# Fitting a helical minibinder to the loops of a DUF4399 protein

A surface made mostly of loops poses an awkward chemical problem. Prolines and small side chains offer shallow greasy patches, while the backbone between them exposes polar groups that need partners if water is displaced. Here a 70-residue minibinder faces such a site on a bacterial DUF4399 domain-containing protein. All structures and outcomes below are computed, and none comes from an assay.

Target sequence: MFMRRIILVASLGSISLASCGGEERGRTPASMSAGEHSGPPQVLIVEPADGDTVVGPAVTVRLQAHGLAIVPAGDTTPNSGHHHLFLDRDITPAGTPIPTEPGHIVHLGTGGDTYTFDSVAPGPHRLIAVVGDAVHVPLNPWVVDTVHFVVRAP

Starting binder: MSREERIERLRRQLVYLRILIDFIRDQVRRYLEEGNYSAAAYVAEELREYVELYRDTEEELIEELREAAQ

Predicted structure:
Amino acid sequence: MFMRRIILVASLGSISLASCGGEERGRTPASMSAGEHSGPPQVLIVEPADGDTVVGPAVTVRLQAHGLAIVPAGDTTPNSGHHHLFLDRDITPAGTPIPTEPGHIVHLGTGGDTYTFDSVAPGPHRLIAVVGDAVHVPLNPWVVDTVHFVVRAP
Amino acid sequence: MSREERIERLRRQLVYLRILIDFIRDQVRRYLEEGNYSAAAYVAEELREYVELYRDTEEELIEELREAAQ
């Protein structure tokens, strides 16, 4: 698939790397003498933290990404994507675009890293963050994070 | 980035945006068929945003093509 090729090609530049401790610009992959160093792609749900209790009904989600650029939807920059959130839903099948389901499946298509679900019911919830490519297809390999949290009535 | 590279990037973006627009349009249709009009309206606003982005990208490509013809 086109999207898998894009991700795999971008990640060819990433890595079996290494590198702290007096290593200079290496000669082989570890030599990276002029190259840009980047860690493996990662997304983290910073808020709500796994195991949090949040006073509802609004739940604000804050995300961080490392090892890739977060860009708007439609941008085909290599090693990039944008955030998608699944509240109480499973990740959609590989190779297909992530749909929009208001209140549950949303995408931060402007390249943002913060989203508020306005009306989350009291009780336990699961939130999955997924980085998707220019056409809302999850990156391959997946760049995902999952947290479980509890909402309390005010 | 060279002009030739910018033109190719813009052409790829238009292809990807068209695929995304087609997908979102089908979601609007499905929500309308289900009678879920609030979800349909939400997704229709997303569709409008991507159509606008498509047009902006197309205008940029036309500008680059004009510059390349000089």
């Amino acid at each position: 698939m086109f999207m898998r090729r894009i991700i795999l090609v971008a990640s060819l530049g990433s890595i079996s790397l290494a590198s702290c401790g007096g290593e200079e610009r290496g000669r082989t992959p570890a030599s990276m003498s002029a190259g840009e160093h980047s860690g493996p792609p990662q997304v983290l749900i910073v808020e709500p933290a796994d195991g949090d209790t949040v006073v509802g009904p609004a739940v604000t989600v804050r995300l961080q990404a490392h090892g890739l650029a977060i860009v708007p939807a439609g941008d085909t920059t290599p090693n990039s994507g944008h955030h998608h959130l699944f509240l109480d839903r499973d990740i959609t099948p590989a190779g297909t675009p992530i749909p929009t389901e208001p209140g549950h499946i949303v995408h931060l298509g402007t390249g943002g890293d913060t989203y508020t679900f306005d009306s989350v019911a009291p009780g336990p919830h699961r939130l999955i963050a997924v980085v998707g490519d220019a056409v809302h297809v999850p990156l391959n390999p997946w760049v995902v994070d999952t947290v479980h949290f509890v909402v309390r009535a005010p | 980035m060279s002009r030739e590279e910018r033109i190719e990037r813009l052409r790829r973006q238009l292809v990807y945006l068209r695929i995304l627009i087609d997908f979102i349009r089908d979601q609007v249709r499905r929500y309308l068929e289900e009678g879920n009009y609030s979800a349909a309206a939400y997704v229709a606003e997303e569709l409008r945003e991507y159509v606008e982005l498509y047009r902006d990208t197309e205008e940029e490509l036309i500008e680059e093509l004009r510059e390349a013809a000089q």

The binder's first helix runs across the target's A73–T76, V135–H136 and P97–T100 loops, and its second covers T100, P102 and the strand residue H107. Each variant is compared with the parent, the best design so far.

## Along the two helices

R9Y/E46Q is predicted to bind worse. Binder R9 has no steady contact in the parent, whereas E46 hydrogen-bonds to target T100 and H107. Losing the carboxylate could weaken those bonds, but the variant cannot be placed reliably, and neither change is tested alone.

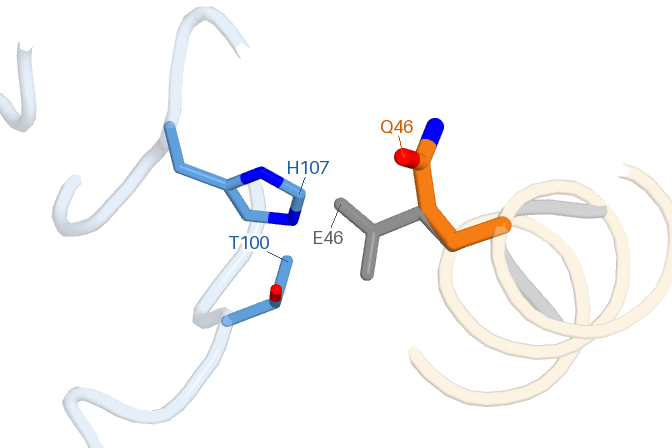
E46Q near target T100 and H107, with the variant laid onto the earlier pose, the old side chain gray, the new one orange and target residues blue. Throughout, dashed lines are the polar contacts of just the one model drawn; the description keeps to bonds found in a majority of the models.

With L20M/F23Y, the modelled interaction gets weaker. Binder L20 normally rests against target A73, V135 and H136, and F23 against P97, I98 and P99. A more flexible chain and an added hydroxyl may suit these largely nonpolar patches poorly, though the pose is again too uncertain to tell.

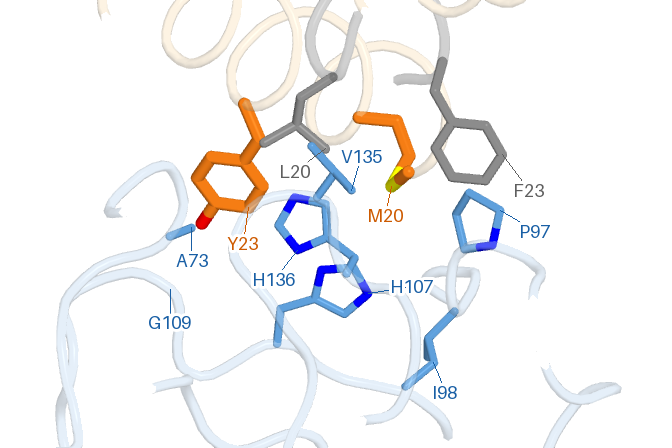
L20M/F23Y with target A73, P97, I98, V135 and H136.

R9H/Y16N is predicted to bind far better and becomes the parent. Binder H9 touches and hydrogen-bonds to target T76, where arginine had no steady partner. Y16 lay against T76 and V135; the smaller N16 fits beside G74, A134 and V135 and hydrogen-bonds to the G74 backbone. The pose shifts, and binder I19 reaches V135. Compact polar side chains plausibly let the helix settle against this loop, although the credit belongs to the pair.

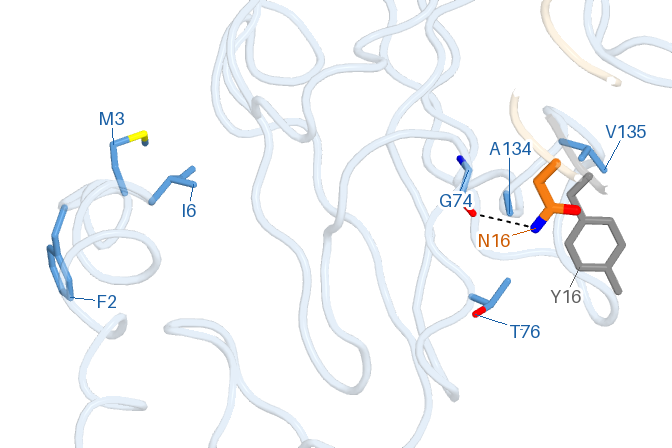
Y16N with target G74, T76, A134 and V135.

L20P/Q27R/E46V is expected to hurt badly and gives no dependable pose. In the parent, L20 covers its nonpolar patch, Q27 hydrogen-bonds to the target's T100 backbone, and E46 also bonds to T100. Proline tends to disrupt a helix and valine's side chain cannot hydrogen-bond, so there are several possible causes.

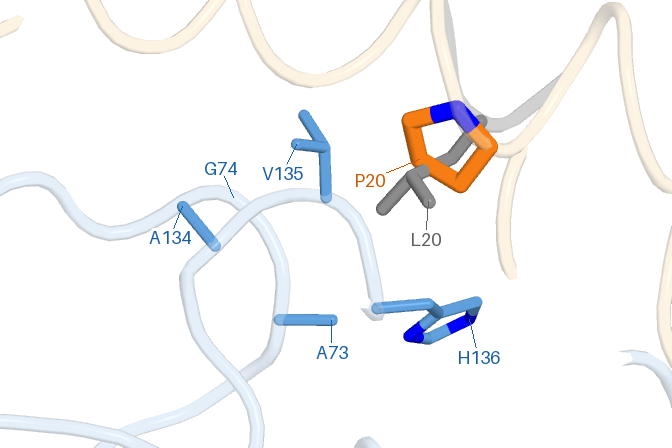
L20P near target A73, V135 and H136, with the variant laid onto the earlier pose.

## Away from the contact face

The predicted effect of R11A/R29E/E33I is positive, and all three changes are carried forward. None of these binder positions touches the target steadily before or after, and N16 even loses its contact with target A134. The contacts do not explain the gain.

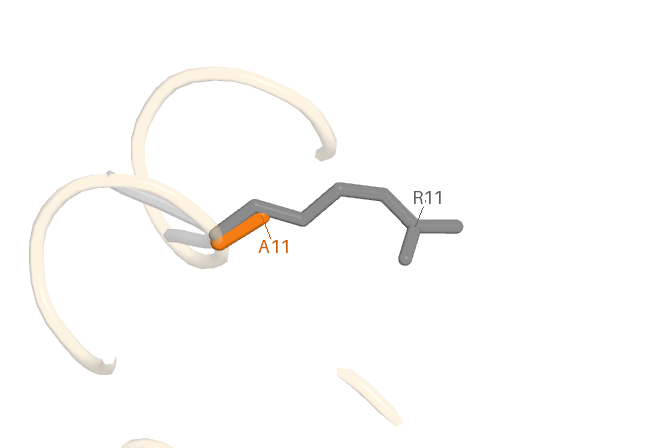
R11A, with the old binder laid onto the new pose and no target residue near enough to draw.

## Around T100, P102 and H136

Q13R/Q27E/Y42D is inferior by the score. Binder R13 keeps glutamine's contacts with target G74 and D75, and E27 retains the backbone bond to T100. The clearest loss is at position 42, where tyrosine covered T100 and P102 and hydrogen-bonded to target Y115. In the shifted pose, aspartate touches only P102, suggesting that a short, charged group is a poor substitute for the ring.

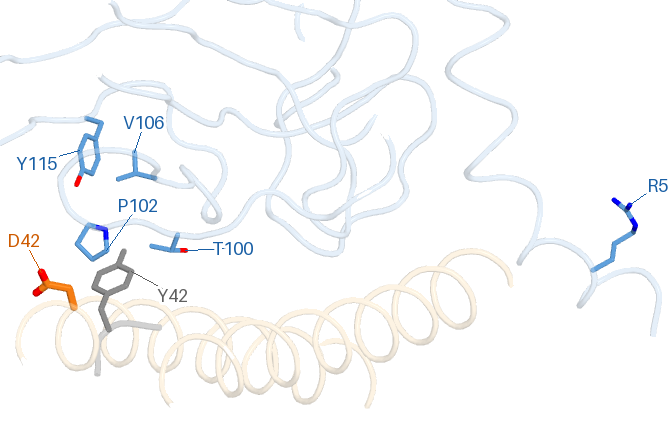
Y42D with target T100, P102 and Y115.

The modelled interaction gets much weaker with A39F/Y50W/L53A. Binder F39 meets target P102, as alanine did. Y50 touched A73 and hydrogen-bonded to H136, but W50 leaves H136 and lies against A73 and M3. Shortening L53 trades its contact with target L8 for glancing ones with M3 and I7. The pose shifts: binder Q13 loses G74 and D75, and H9, bonded to D75 in this parent, switches to T76. The disturbance thus reaches both helices.

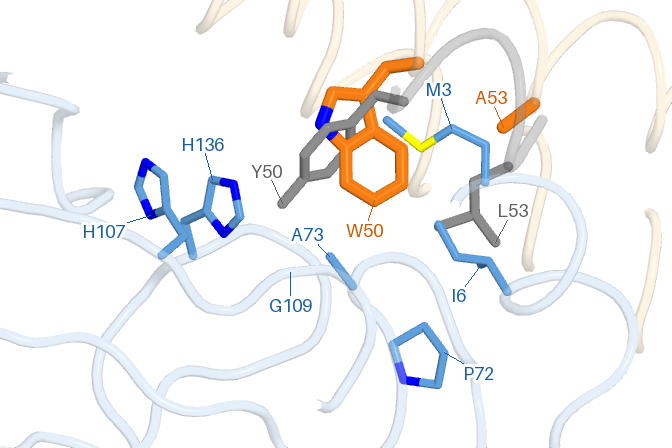
Y50W/L53A with target M3, P72, A73 and H136.

L20V/Y31H is predicted to bind much worse. Binder V20 still touches target V135 and H136 but no longer reaches A73. H31 only grazes T100, losing tyrosine's hydrogen bond to its backbone. Both replacements seem too short, and new contacts elsewhere, including binder L17 with A73, do not compensate.

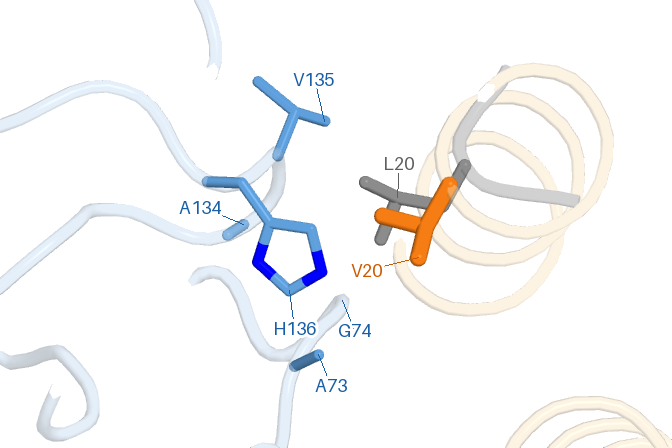
L20V with target A73, V135 and H136.

Q27E/Y50R has a strongly negative predicted effect. Binder E27 preserves glutamine's contacts with target P99 and T100. R50, however, gives up H136 and only brushes A73, G109 and T110 as the pose shifts. That makes the loss of tyrosine's ring and hydroxyl the likelier cause, although the new charge at 27 may contribute.

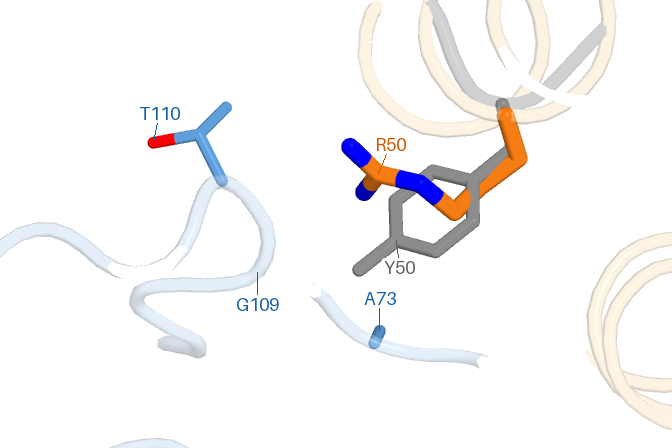
Y50R near target A73, G109 and T110, with the old binder laid onto the new pose.

## The edges of the footprint

A39L/L53A is far inferior by the score. In the parent, binder A39 meets target P102 and L53 meets L8; the variant has no trustworthy pose. As with A39F/Y50W/L53A, position 39 grows while 53 shrinks, so crowding at one end cannot be separated from lost packing at the other.

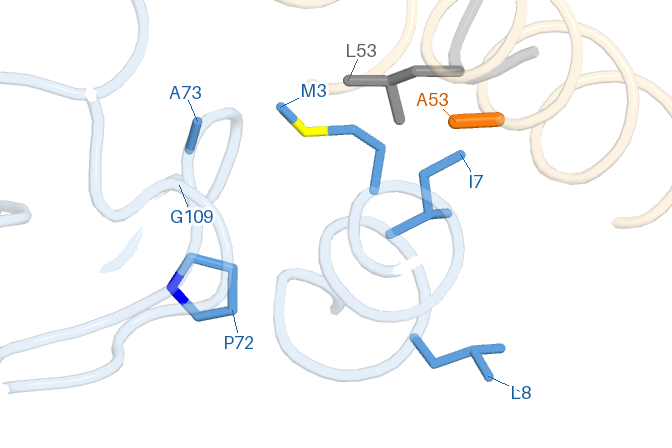
L53A with target M3, I7, L8 and A73.

F23I/E49D is expected to hurt considerably. Binder I23 loses the whole P97–I98–P99 patch on the target, while D49 exchanges glutamate's contact with R4 for a faint one with T110. Binder I19 and Q27 also lose their packing against V135 and P99, respectively. A flat ring probably spans the prolines in a way that a short, branched chain cannot.

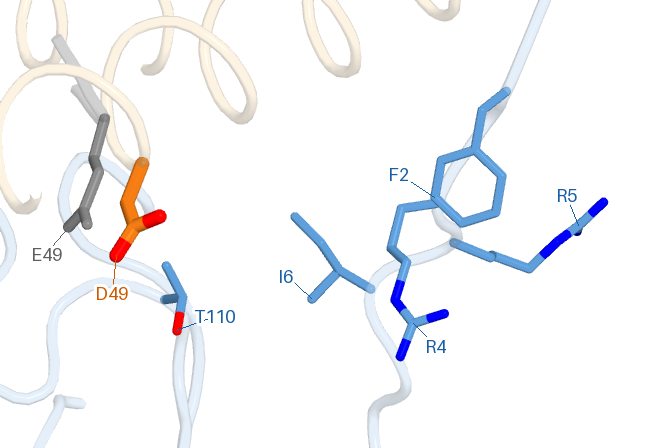
E49D with target R4 and T110.

With Y42F/L53M, the modelled interaction gets stronger, making this the new parent. Binder F42 keeps target T100 and P102 covered without the hydrogen bond to Y115, so that bond appears dispensable. M53 leaves L8 and lightly touches P72, A73, G109 and T110. These contacts offer no clear explanation, and either change could supply the gain.

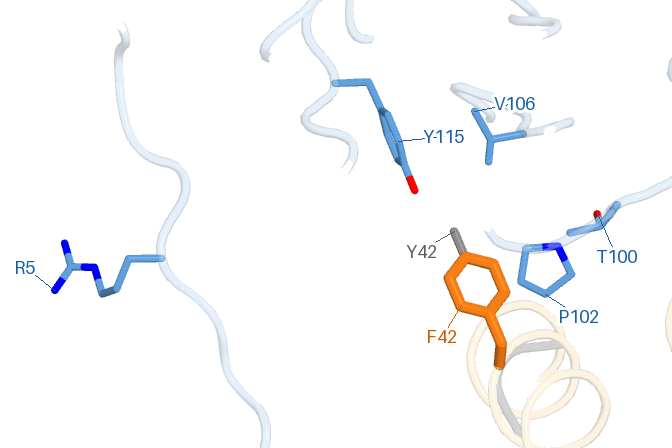
Y42F with target T100, P102 and Y115.

## The proline-rich loop and its flanks

Q13I/F23I/Q27I is predicted to bind worse. Binder I13 retains target G74 and D75, but neither I23 nor I27 holds a steady contact. The P97–P99 packing and glutamine's backbone bond to T100 disappear. In the shifted pose, binder Y31 also loses its T100 bond, although E46 gains one to H107. Isoleucine's hydrophobicity again seems unable to replace the ring at 23.

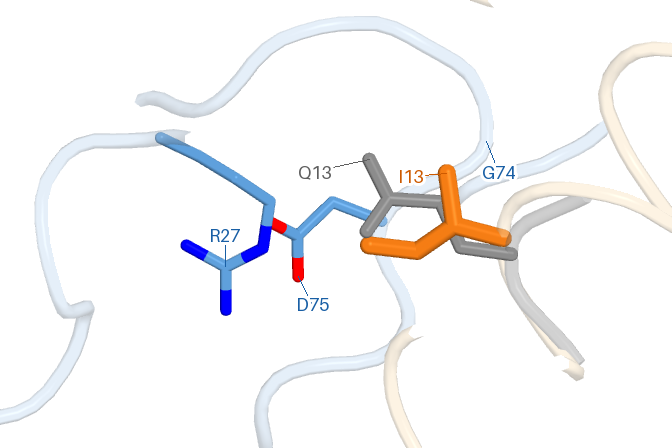
Q13I near target G74 and D75, with the old binder laid onto the new pose.

The predicted effect of Y31H/M53F is negative. Binder H31 again only skims target T100, giving up tyrosine's backbone bond and its contact with P102. F53 makes firmer contact than methionine did, against S11 and P72, but the pose shifts and binder L20 loses A73. Extra packing at the edge apparently does not repay these losses.

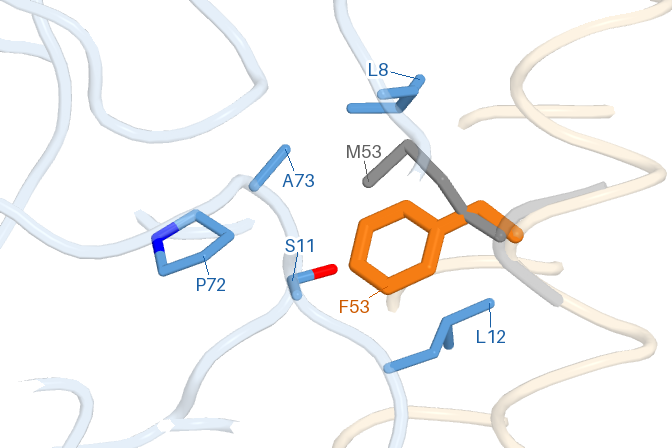
M53F near target S11 and P72, with the old binder laid onto the new pose.

Y31W/F42L weakens the modelled interaction. Binder W31 preserves the backbone bond to target T100 and the contact with P102, and adds E101. L42 keeps P102 but loses T100, as aspartate did. With the shift in pose, binder E46 loses its packing against T100 and R12 its bond to T76. Reduced coverage of T100 is a plausible cause, though tryptophan's bulk may also matter.

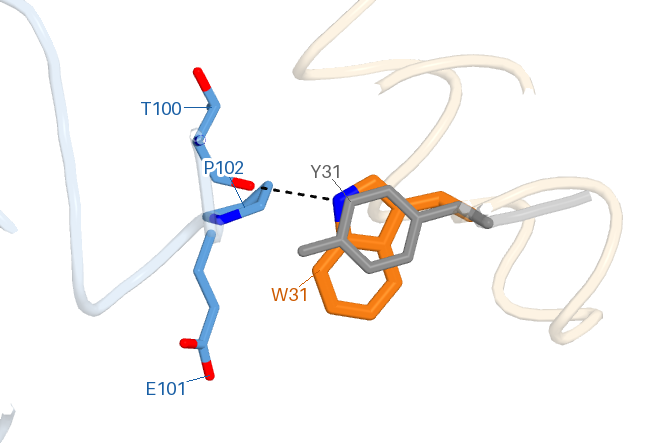
Y31W with target T100, E101 and P102.

N16D/F42V/Y50F is predicted to bind far worse. Binder D16 keeps target V135 but loses G74, consistent with a carboxylate being unable to donate a hydrogen bond to a backbone carbonyl. V42 touches only P102. F50 stays against H136 but loses the hydrogen bond and the A73 contact. The pose shifts, and binder H9, R12 and Q13 also lose contacts along G74–T76.

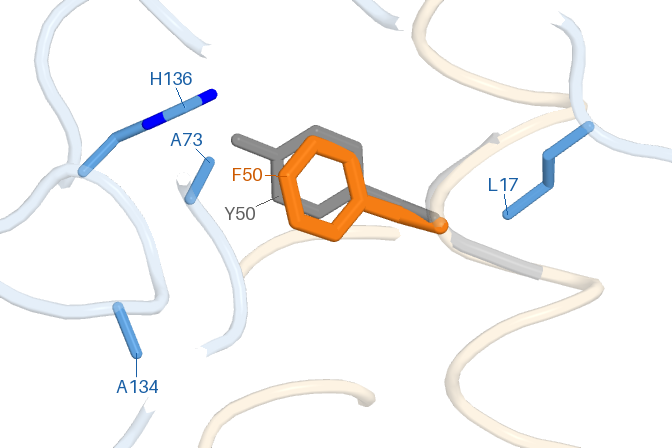
Y50F near target A73 and H136, with the old binder laid onto the new pose.

A39M/M53E is expected to hurt greatly. The binder adopts a different pose, with M39 against target P124, F149 and V150 instead of P102, and E53 loses methionine's light contacts without finding a steady partner. Bulk at 39 or charge at 53 could each disfavor the original arrangement.

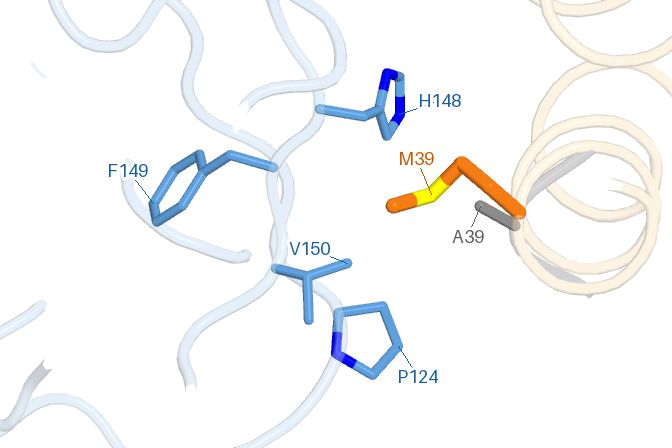
A39M near target P124, F149 and V150, with the old binder laid onto the new pose.

## The whole interface

The best design carries R9H/R11A/Y16N/R29E/E33I/Y42F/L53M. It is predicted to bind far better than the starting binder, and its interface is modelled with confidence.

Final binder: MSREERIEHLARQLVNLRILIDFIRDQVERYLIEGNYSAAAFVAEELREYVEMYRDTEEELIEELREAAQ

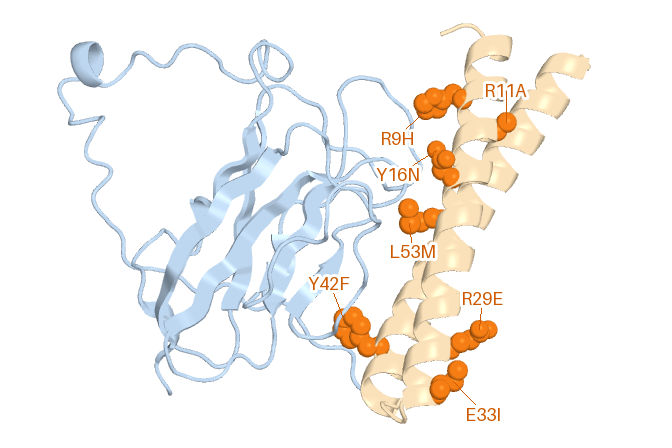
The final complex, with the target pale blue, the binder pale orange and side chains that differ from the start as orange spheres.

Because the changes came in groups, the preferences at single positions remain inferences. Along the target's G74–T76 loop, the predictions favor polar partners: binder H9 for D75, R12 for T76, and the neutral amide of N16 for the G74 backbone. The nonpolar patches favor side chains with enough reach, namely L20 across A73, V135 and H136, and the F23 ring across P97–P99.

Around target T100, the models favor hydrogen bonds from binder Q27, Y31 and E46, with an aromatic ring at 42 that also covers P102. Y50 offers both a ring for A73 and a hydroxyl for H136. Position 39 is best left small, and 53 does best with a medium-sized nonpolar chain such as methionine. The predictions argue against shortening 20, 23, 31 or 42, putting proline in the first helix, and replacing Y50 or making 16 acidic.